# Reading a minibinder's interface with DinB, edit by edit

The target is damage-inducible protein DinB from Acidobacteriota, possibly one domain of it: MATISQANVEPAAAPAVAPILQELREEIPATRRLLERVPGDKLAWKPHPKSRSLGELASHIAMIPGMAERVAKHDEFTAGTSATPIQGGIEGIRETFERNAKLADEMLSQMTQQEALAEWRLLFNGREIFRMERAAVLRKTLLNHIYHHRGQLSVYLRLLDVSVPMVYGPTADENPFA

The starting design is a 63-residue minibinder: GRVRFNPDAVDEFLNDIRENYPGVSLDDGDVYVDSDTDISDDMIMAAEILLLFWPEYLEQLRQ

In silico complex, binder last:
Amino acid sequence: MATISQANVEPAAAPAVAPILQELREEIPATRRLLERVPGDKLAWKPHPKSRSLGELASHIAMIPGMAERVAKHDEFTAGTSATPIQGGIEGIRETFERNAKLADEMLSQMTQQEALAEWRLLFNGREIFRMERAAVLRKTLLNHIYHHRGQLSVYLRLLDVSVPMVYGPTADENPFA
Amino acid sequence: GRVRFNPDAVDEFLNDIRENYPGVSLDDGDVYVDSDTDISDDMIMAAEILLLFWPEYLEQLRQ
């Protein structure tokens, strides 16, 4: 009689977050490729006074997967609480991204269907700005959010004359026919 | 529904940004910050989260 080890059977992610987790797992490597191109000696550079610097944008991207903990572990987020700045230049930013990506995977993998469908709130001065299903907040804050800023980063790289890696197929700099 | 907004709280938050952070611009789903503006990362992140749900907010106001 053959015995199947429990270590070889992992529970499926809850239905409300399984597609979010699958998509996140696909998008993290693409985002890593862009962060790997960020020139560490250009972090103070800005394309415009009203824009984030390269370092601020890269840091923000690195922090996005960390939102999973804020959304998953708590029923609310209060505007105005300070975050700790990322230390260590571009290497610190990349390390933060990888740590946050691992944490996001763990949090989504462990989330129950009841937790995923529970309501989550955004607060300011003790007042609720809005509430929404946690899974919908996760999709927006982890996926839509990273797509938006990742698109900005690719333009920053172009303006700095840095080779832009493939994210969704060939770029002017990376063409598999070349 | 699935998302519910408090319009008075939305107004309070946006007014606080406008009044206390004149170097911040909320435009077309993005948050722009002047280099001279001292605003916390959590305030920026909250503004971005609100803007990510802006189409749903406008839909609620129409009802």

The binder's second helix lies across the target's helices, near H60, M67, K140 and H145. Its first strand pairs with the target strand carrying I129 to R131, and its first helix sits against target F124. Its third strand faces target K50 and Q152.

All structures and outcomes here are computed, with changes in binding read from how a structure predictor rates each variant's interface. Each trial edits the parent, the best design so far, which stays in place unless a variant outranks it.

## The second helix and the strands

### Trial 1

Problem: Binder V31, in the third strand, grazes target R52, while binder L52, in the second helix, rests on target K140, T141 and H145. What does V31Y+L52A do?

Solution: The variant ranks about level with the parent. Y31 hydrogen-bonds to target R52, while A52 keeps only K140. A gain may be offsetting a loss.

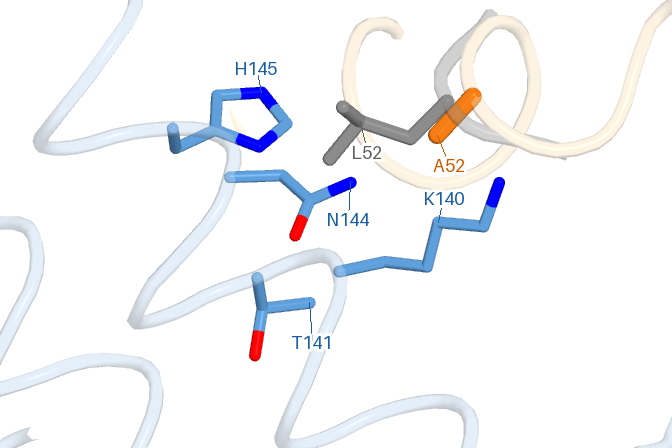
L52A beside target K140, T141 and H145, with the old side chain gray, the new one orange and target residues blue. These views use one predicted model apiece and draw its polar contacts as dashes; the text counts only contacts that most of the models share.

### Trial 2

Problem: Binder V3, in the opening loop, touches target F130 and M132, and binder D16, in the first helix, meets target F124. How does V3P+D16Y fare?

Solution: Predicted binding is stronger, and this becomes the parent. P3 touches M132, and Y16 lies against F124. Proline may stiffen the approach to the first strand, and tyrosine may suit an aromatic neighbor, but neither edit is tested alone.

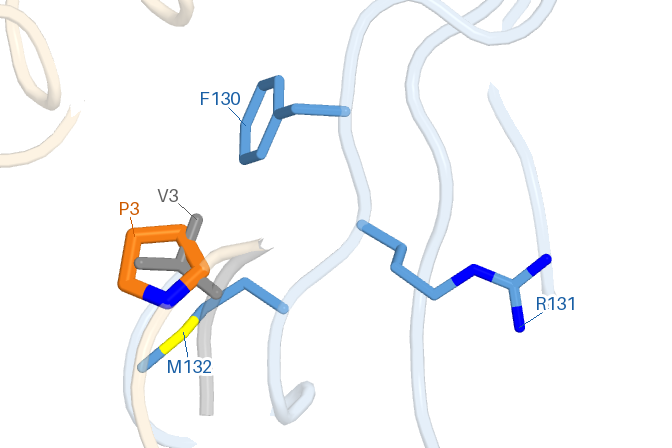
V3P with target F130, R131 and M132.

### Trial 3

Problem: Binder F5, in the first strand, leans on target F130. Binder E48, in the second helix, forms a salt bridge with target R52 and hydrogen bonds with H60 and H145. What follows from F5L+E48I?

Solution: It ranks far worse. L5 still reaches F130, and I48 touches both histidines, but the salt bridge and hydrogen bonds vanish. A greasy side chain probably suits this polar cluster poorly, though F5L may share the blame.

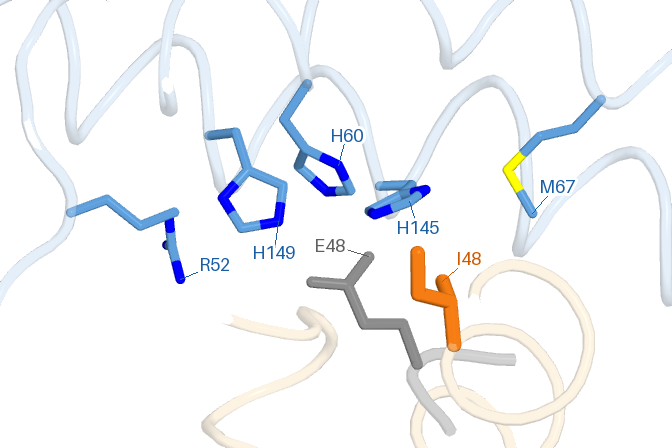
E48I among target R52, H60, H145 and H149.

### Trial 4

Problem: Binder F5 contacts target F130, and binder L52 contacts target K140, T141 and H145. What happens with F5L+L52A?

Solution: This is a poorer predicted binder. L5 retains F130, while A52 touches only K140 and loses its backbone hydrogen bond there. L52A was tolerated beside V31Y, so either the missing ring at position 5 matters or Y31 was compensating.

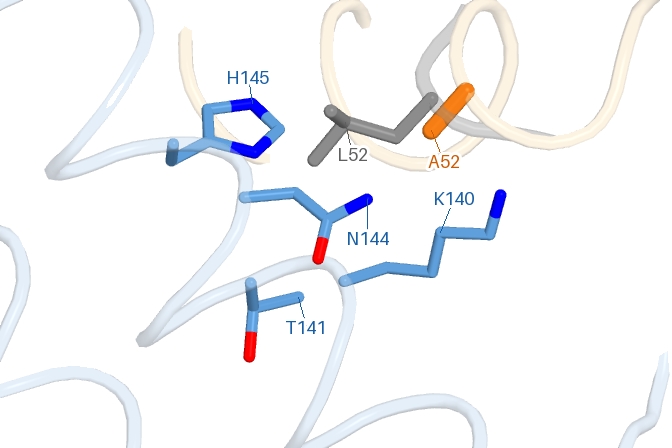
L52A next to target K140, T141 and H145.

### Trial 5

Problem: In the second helix, binder D42 pairs with target R70 and touches F77 and T81. Binder F53 nestles among target F130, M132, V137 and K140. Does D42M+F53H change things?

Solution: Predicted binding hardly moves. M42 trades the salt bridge for packing against R70, F77, T81 and A83, and H53 keeps M132 and K140. Broader packing may substitute for the charge pair, and histidine still supplies a ring.

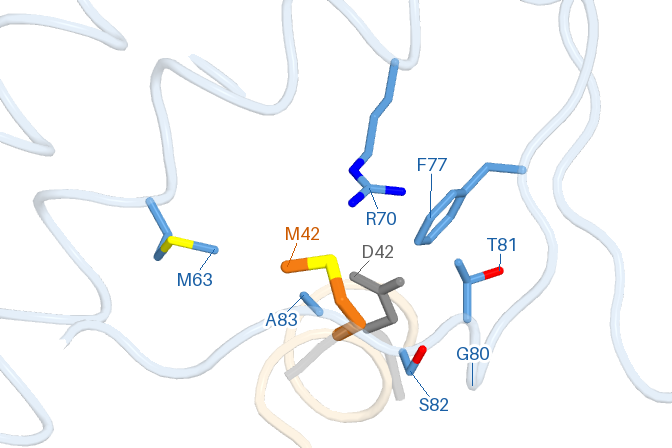
D42M with target R70, F77, T81 and A83.

## The two helices and their neighbors

### Trial 6

Problem: Binder F13, in the first helix, sits among target A79, F124 and I129, and binder L52 lies on target K140, T141 and H145. How does F13W+L52N compare?

Solution: The pair is expected to hurt. W13 keeps the same partners, while N52 loses T141 and hydrogen-bonds to H145. Tryptophan may be too bulky, or the polar bond may not repay leucine's packing.

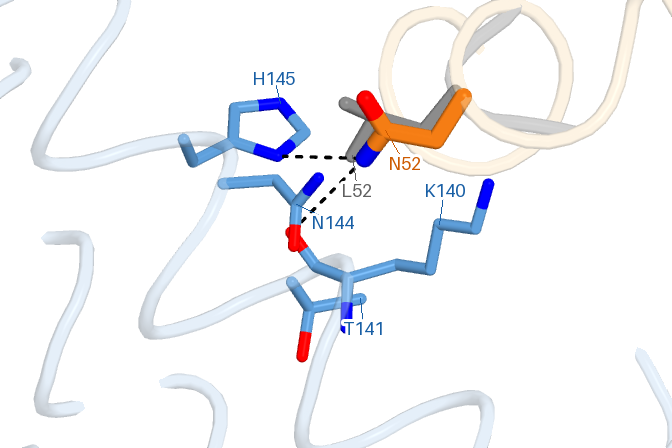
L52N beside target K140, T141 and H145.

### Trial 7

Problem: Binder Y32, in the third strand, brushes target K50 and Q152, while binder F53 covers target F130, M132, V137 and K140. What comes of Y32W+F53K?

Solution: Predicted binding is much weaker. W32 finds no lasting partner, and K53 only skims K140. Unlike the earlier histidine, lysine has no ring and brings a full positive charge toward a target lysine. That plausibly costs a lot, although W32 may contribute.

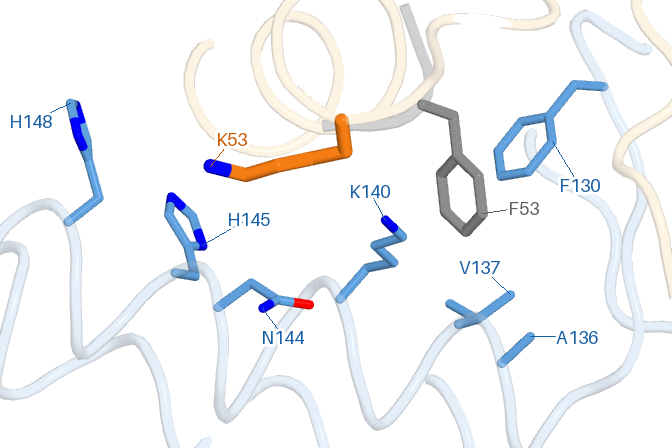
F53K near target F130, V137 and K140.

### Trial 8

Problem: Binder A9, in the first helix, touches target R127 and I129. Binder D34, in a loop, has no consistent target partner. What is the effect of A9V+D34P?

Solution: The variant ranks better and becomes the parent, carrying P3 and Y16 along. V9 adds target E128 to its contacts, while P34 stays clear of the target. Valine may fill the space against the strand more fully, and proline may steady its loop. The credit cannot be divided.

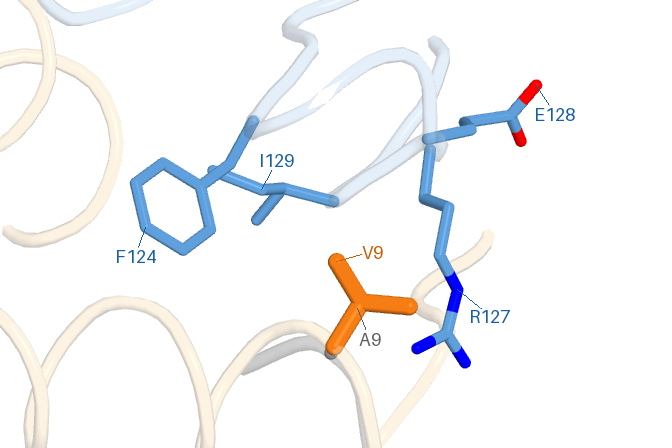
A9V against target R127, E128 and I129.

### Trial 9

Problem: Binder D42 bonds with target R70 and T81, and binder E48 with target R52, H60 and H145. Where does D42L+E48A land?

Solution: It ranks worse. L42 touches R70, F77 and T81 without polar bonds, and A48 scarcely reaches H145. Since methionine was tolerated at 42, the lost glutamate network is the likelier cause.

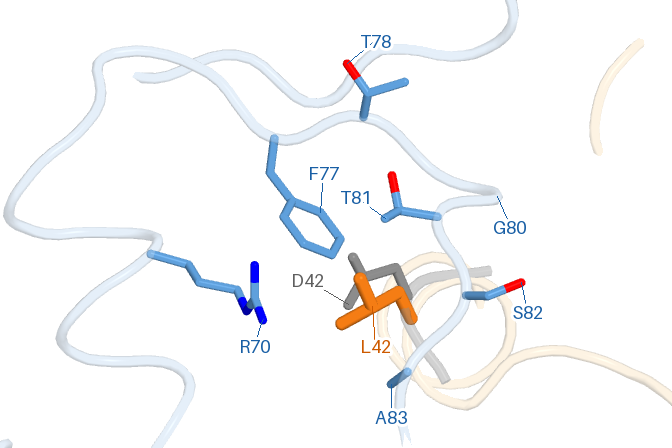
D42L with target R70, F77 and T81.

### Trial 10

Problem: Binder E12, in the first helix, touches target F124 and forms a salt bridge with R127. In this parent, binder Y32 rests on target K50 and S51. What about E12D+Y32F?

Solution: The ranking is essentially unchanged. D12 leaves F124 but keeps the salt bridge, and F32 keeps both partners. The charge and the ring seem to matter more than the acid's length or the hydroxyl.

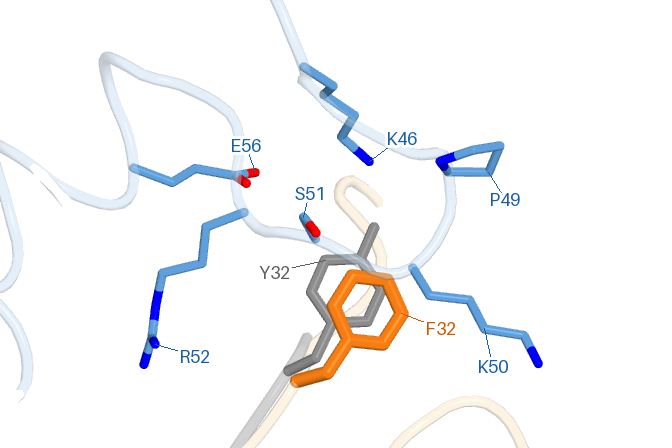
Y32F beside target K50 and S51.

### Trial 11

Problem: Binder Y16 lies on target F124, and binder E48 links target R52, H60 and H145. How does Y16N+E48R do?

Solution: Predicted binding weakens. N16 still meets F124, but R48 loses the histidine bonds and puts a positive charge near target R52. Repulsion is a reasonable suspect, and all three replacements of E48 appear in poorer variants, though never alone.

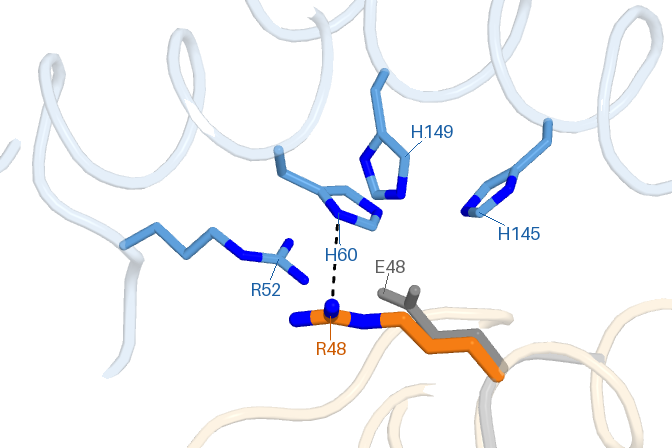
E48R among target R52, H60, H145 and H149.

### Trial 12

Problem: In the first helix, binder V10 lightly contacts target I129, and binder F13 fits among target A79, F124 and I129. What does V10E+F13R bring?

Solution: This is a far poorer predicted binder. Its placement on the target is too uncertain to read contacts from. Putting two charged side chains by a hydrophobic patch could disrupt the interface or the binder's own fold.

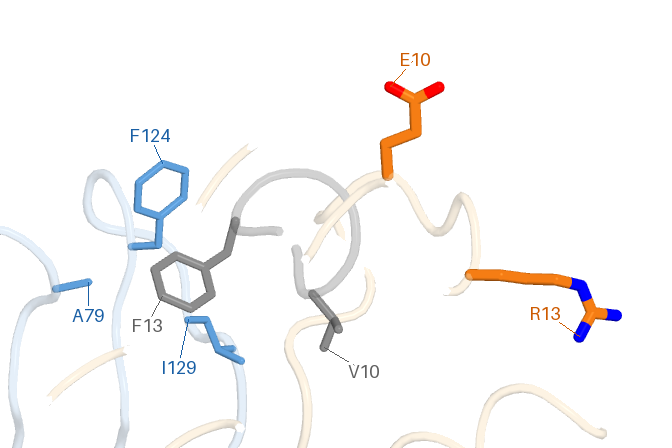
F13R and V10E, with the variant superimposed on the parent's pose, near target A79, F124 and I129.

## The strands and flanking loops

### Trial 13

Problem: Binder F5 sits against target F130, and binder Y32 against target K50 and S51. What is the result of F5M+Y32R?

Solution: The variant ranks much worse. M5 still touches F130, while R32 makes only glancing contact with K50. Both rings are gone, and arginine may be unwelcome beside a lysine. Either edit could drive the drop.

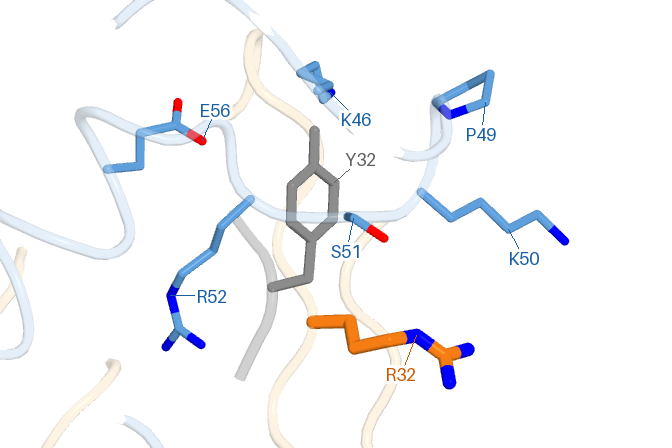
Y32R near target K50, S51 and R52.

### Trial 14

Problem: Binder D30, in the third strand, has a salt bridge to target R52 and a hydrogen bond to Q152. Binder S40, in a loop, hydrogen-bonds to the backbone of target T81. Does D30E+S40G matter?

Solution: Predicted binding holds steady. E30 keeps both interactions and adds a hydrogen bond to target H148, while G40 loses its bond. Either the changes cancel or both are minor.

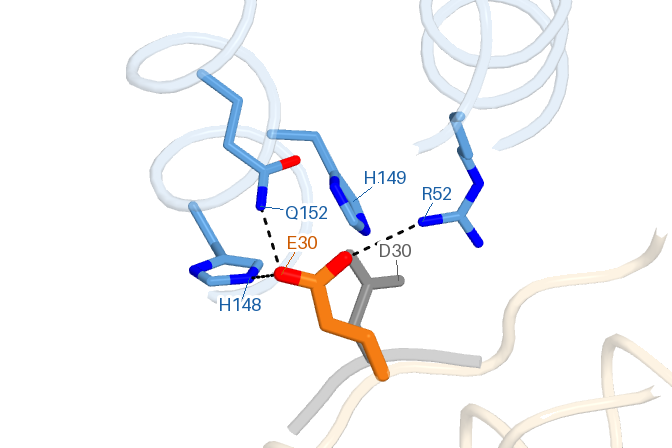
D30E with target R52, H148 and Q152.

### Trial 15

Problem: Binder D42 engages target R70, F77 and T81, and binder A46, one helical turn along, touches target F77 and A79. How does D42S+A46S turn out?

Solution: It ranks alongside the parent. S42 gives up R70 but hydrogen-bonds to the backbone of target G80 and T81, and S46 touches A79 and L122. The salt bridge again looks replaceable.

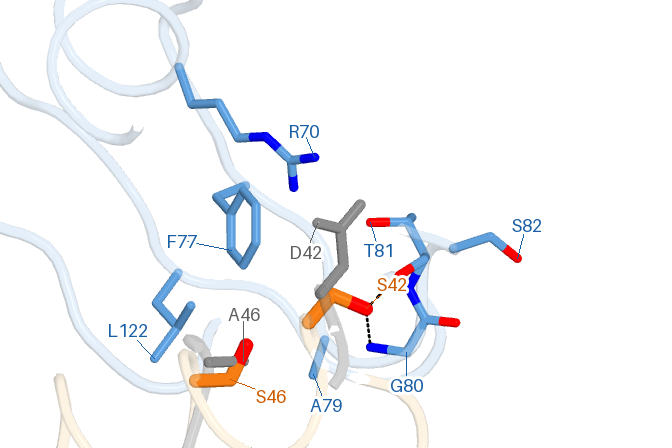
D42S and A46S near target R70, F77, A79, G80, T81 and L122.

### Trial 16

Problem: Binder Y16 contacts target F124, and binder S35, in a loop, just reaches target E56. What happens under Y16D+S35D?

Solution: It is expected neither to help nor to hurt. D16 still touches F124, while D35 gains a salt bridge with target K46 but sits near the like-charged target E56. Restoring the original aspartate at no net cost hints that P3 mattered more in trial 2, unless D35 masks a loss.

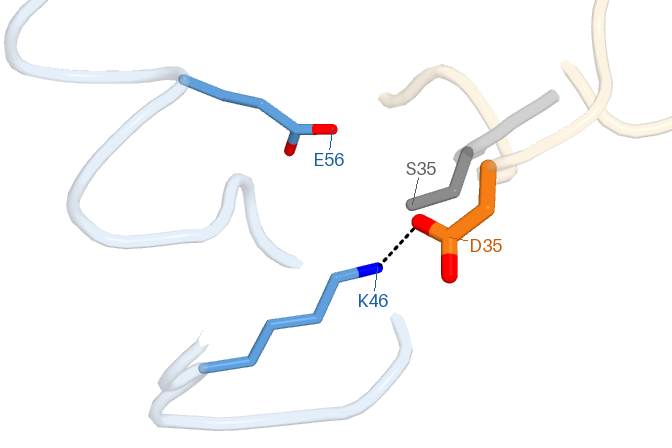
S35D with target K46 and E56.

## The first helix and the F124 patch

### Trial 17

Problem: Binder F13 touches target A79, F124 and I129, while binder D30 bonds with target R52 and Q152. How does F13M+D30F rank?

Solution: Worse than the parent. M13 keeps F124 and I129 but loses A79, and F30 exchanges its polar bonds for contact with target H148. A less complete hydrophobic fit and a missing salt bridge could both contribute.

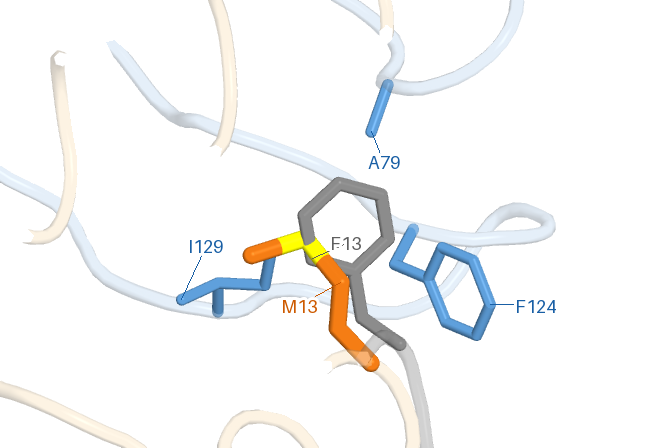
F13M among target A79, F124 and I129.

### Trial 18

Problem: Binder F13 and A46 both touch target A79, with F13 also on F124 and I129, and A46 on F77. What does F13M+A46G do?

Solution: Predicted binding is weaker. M13 again loses A79, and G46 hardly reaches the target. The shared F13M casts suspicion on methionine, although glycine also removes packing and tends to loosen a helix.

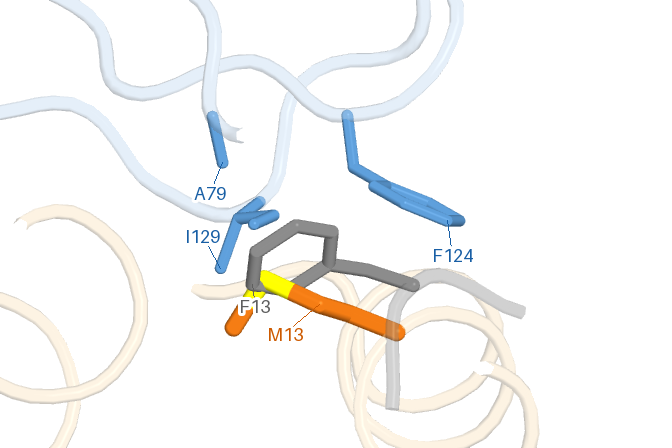
F13M beside target A79, F124 and I129.

## What this target wants from a binder

The best design comes from trial 8, carries V3P+A9V+D16Y+D34P and ranks far better than the start: GRPRFNPDVVDEFLNYIRENYPGVSLDDGDVYVPSDTDISDDMIMAAEILLLFWPEYLEQLRQ

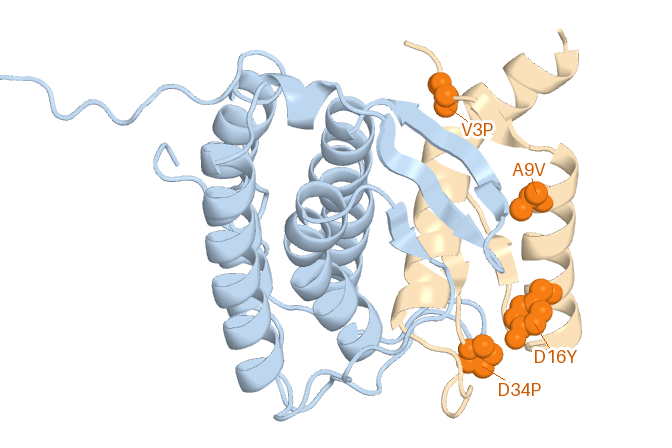
The final complex, with the target pale blue, the binder pale orange and side chains that differ from the start as orange spheres.

Because every trial pairs two edits, preferences at single positions remain inferences. The predictions favor keeping the binder's first strand paired with target I129 to R131, with phenylalanine at binder position 5 against target F130. They also favor phenylalanine at 13, among target A79, F124 and I129. Valine at 9, prolines at 3 and 34 and tyrosine at 16 all arrive in improved variants, though the tyrosine looks optional.

On the binder's second helix, the predictions favor glutamate at 48 for target R52, H60 and H145. Leucine is the safest choice at 52, a ring at 53 and alanine or serine at 46. Position 42 is more forgiving, accepting methionine or serine.

Elsewhere on the binder, an acid suits position 12, opposite target R127, and position 30, opposite target R52. Tyrosine or phenylalanine suits 32.

The predictions argue against charging the hydrophobic patch around binder positions 10 and 13, or stripping the acid from 48. They also disfavor positive side chains at binder positions 32, 48 and 53, where the target already presents K50, R52 and K140.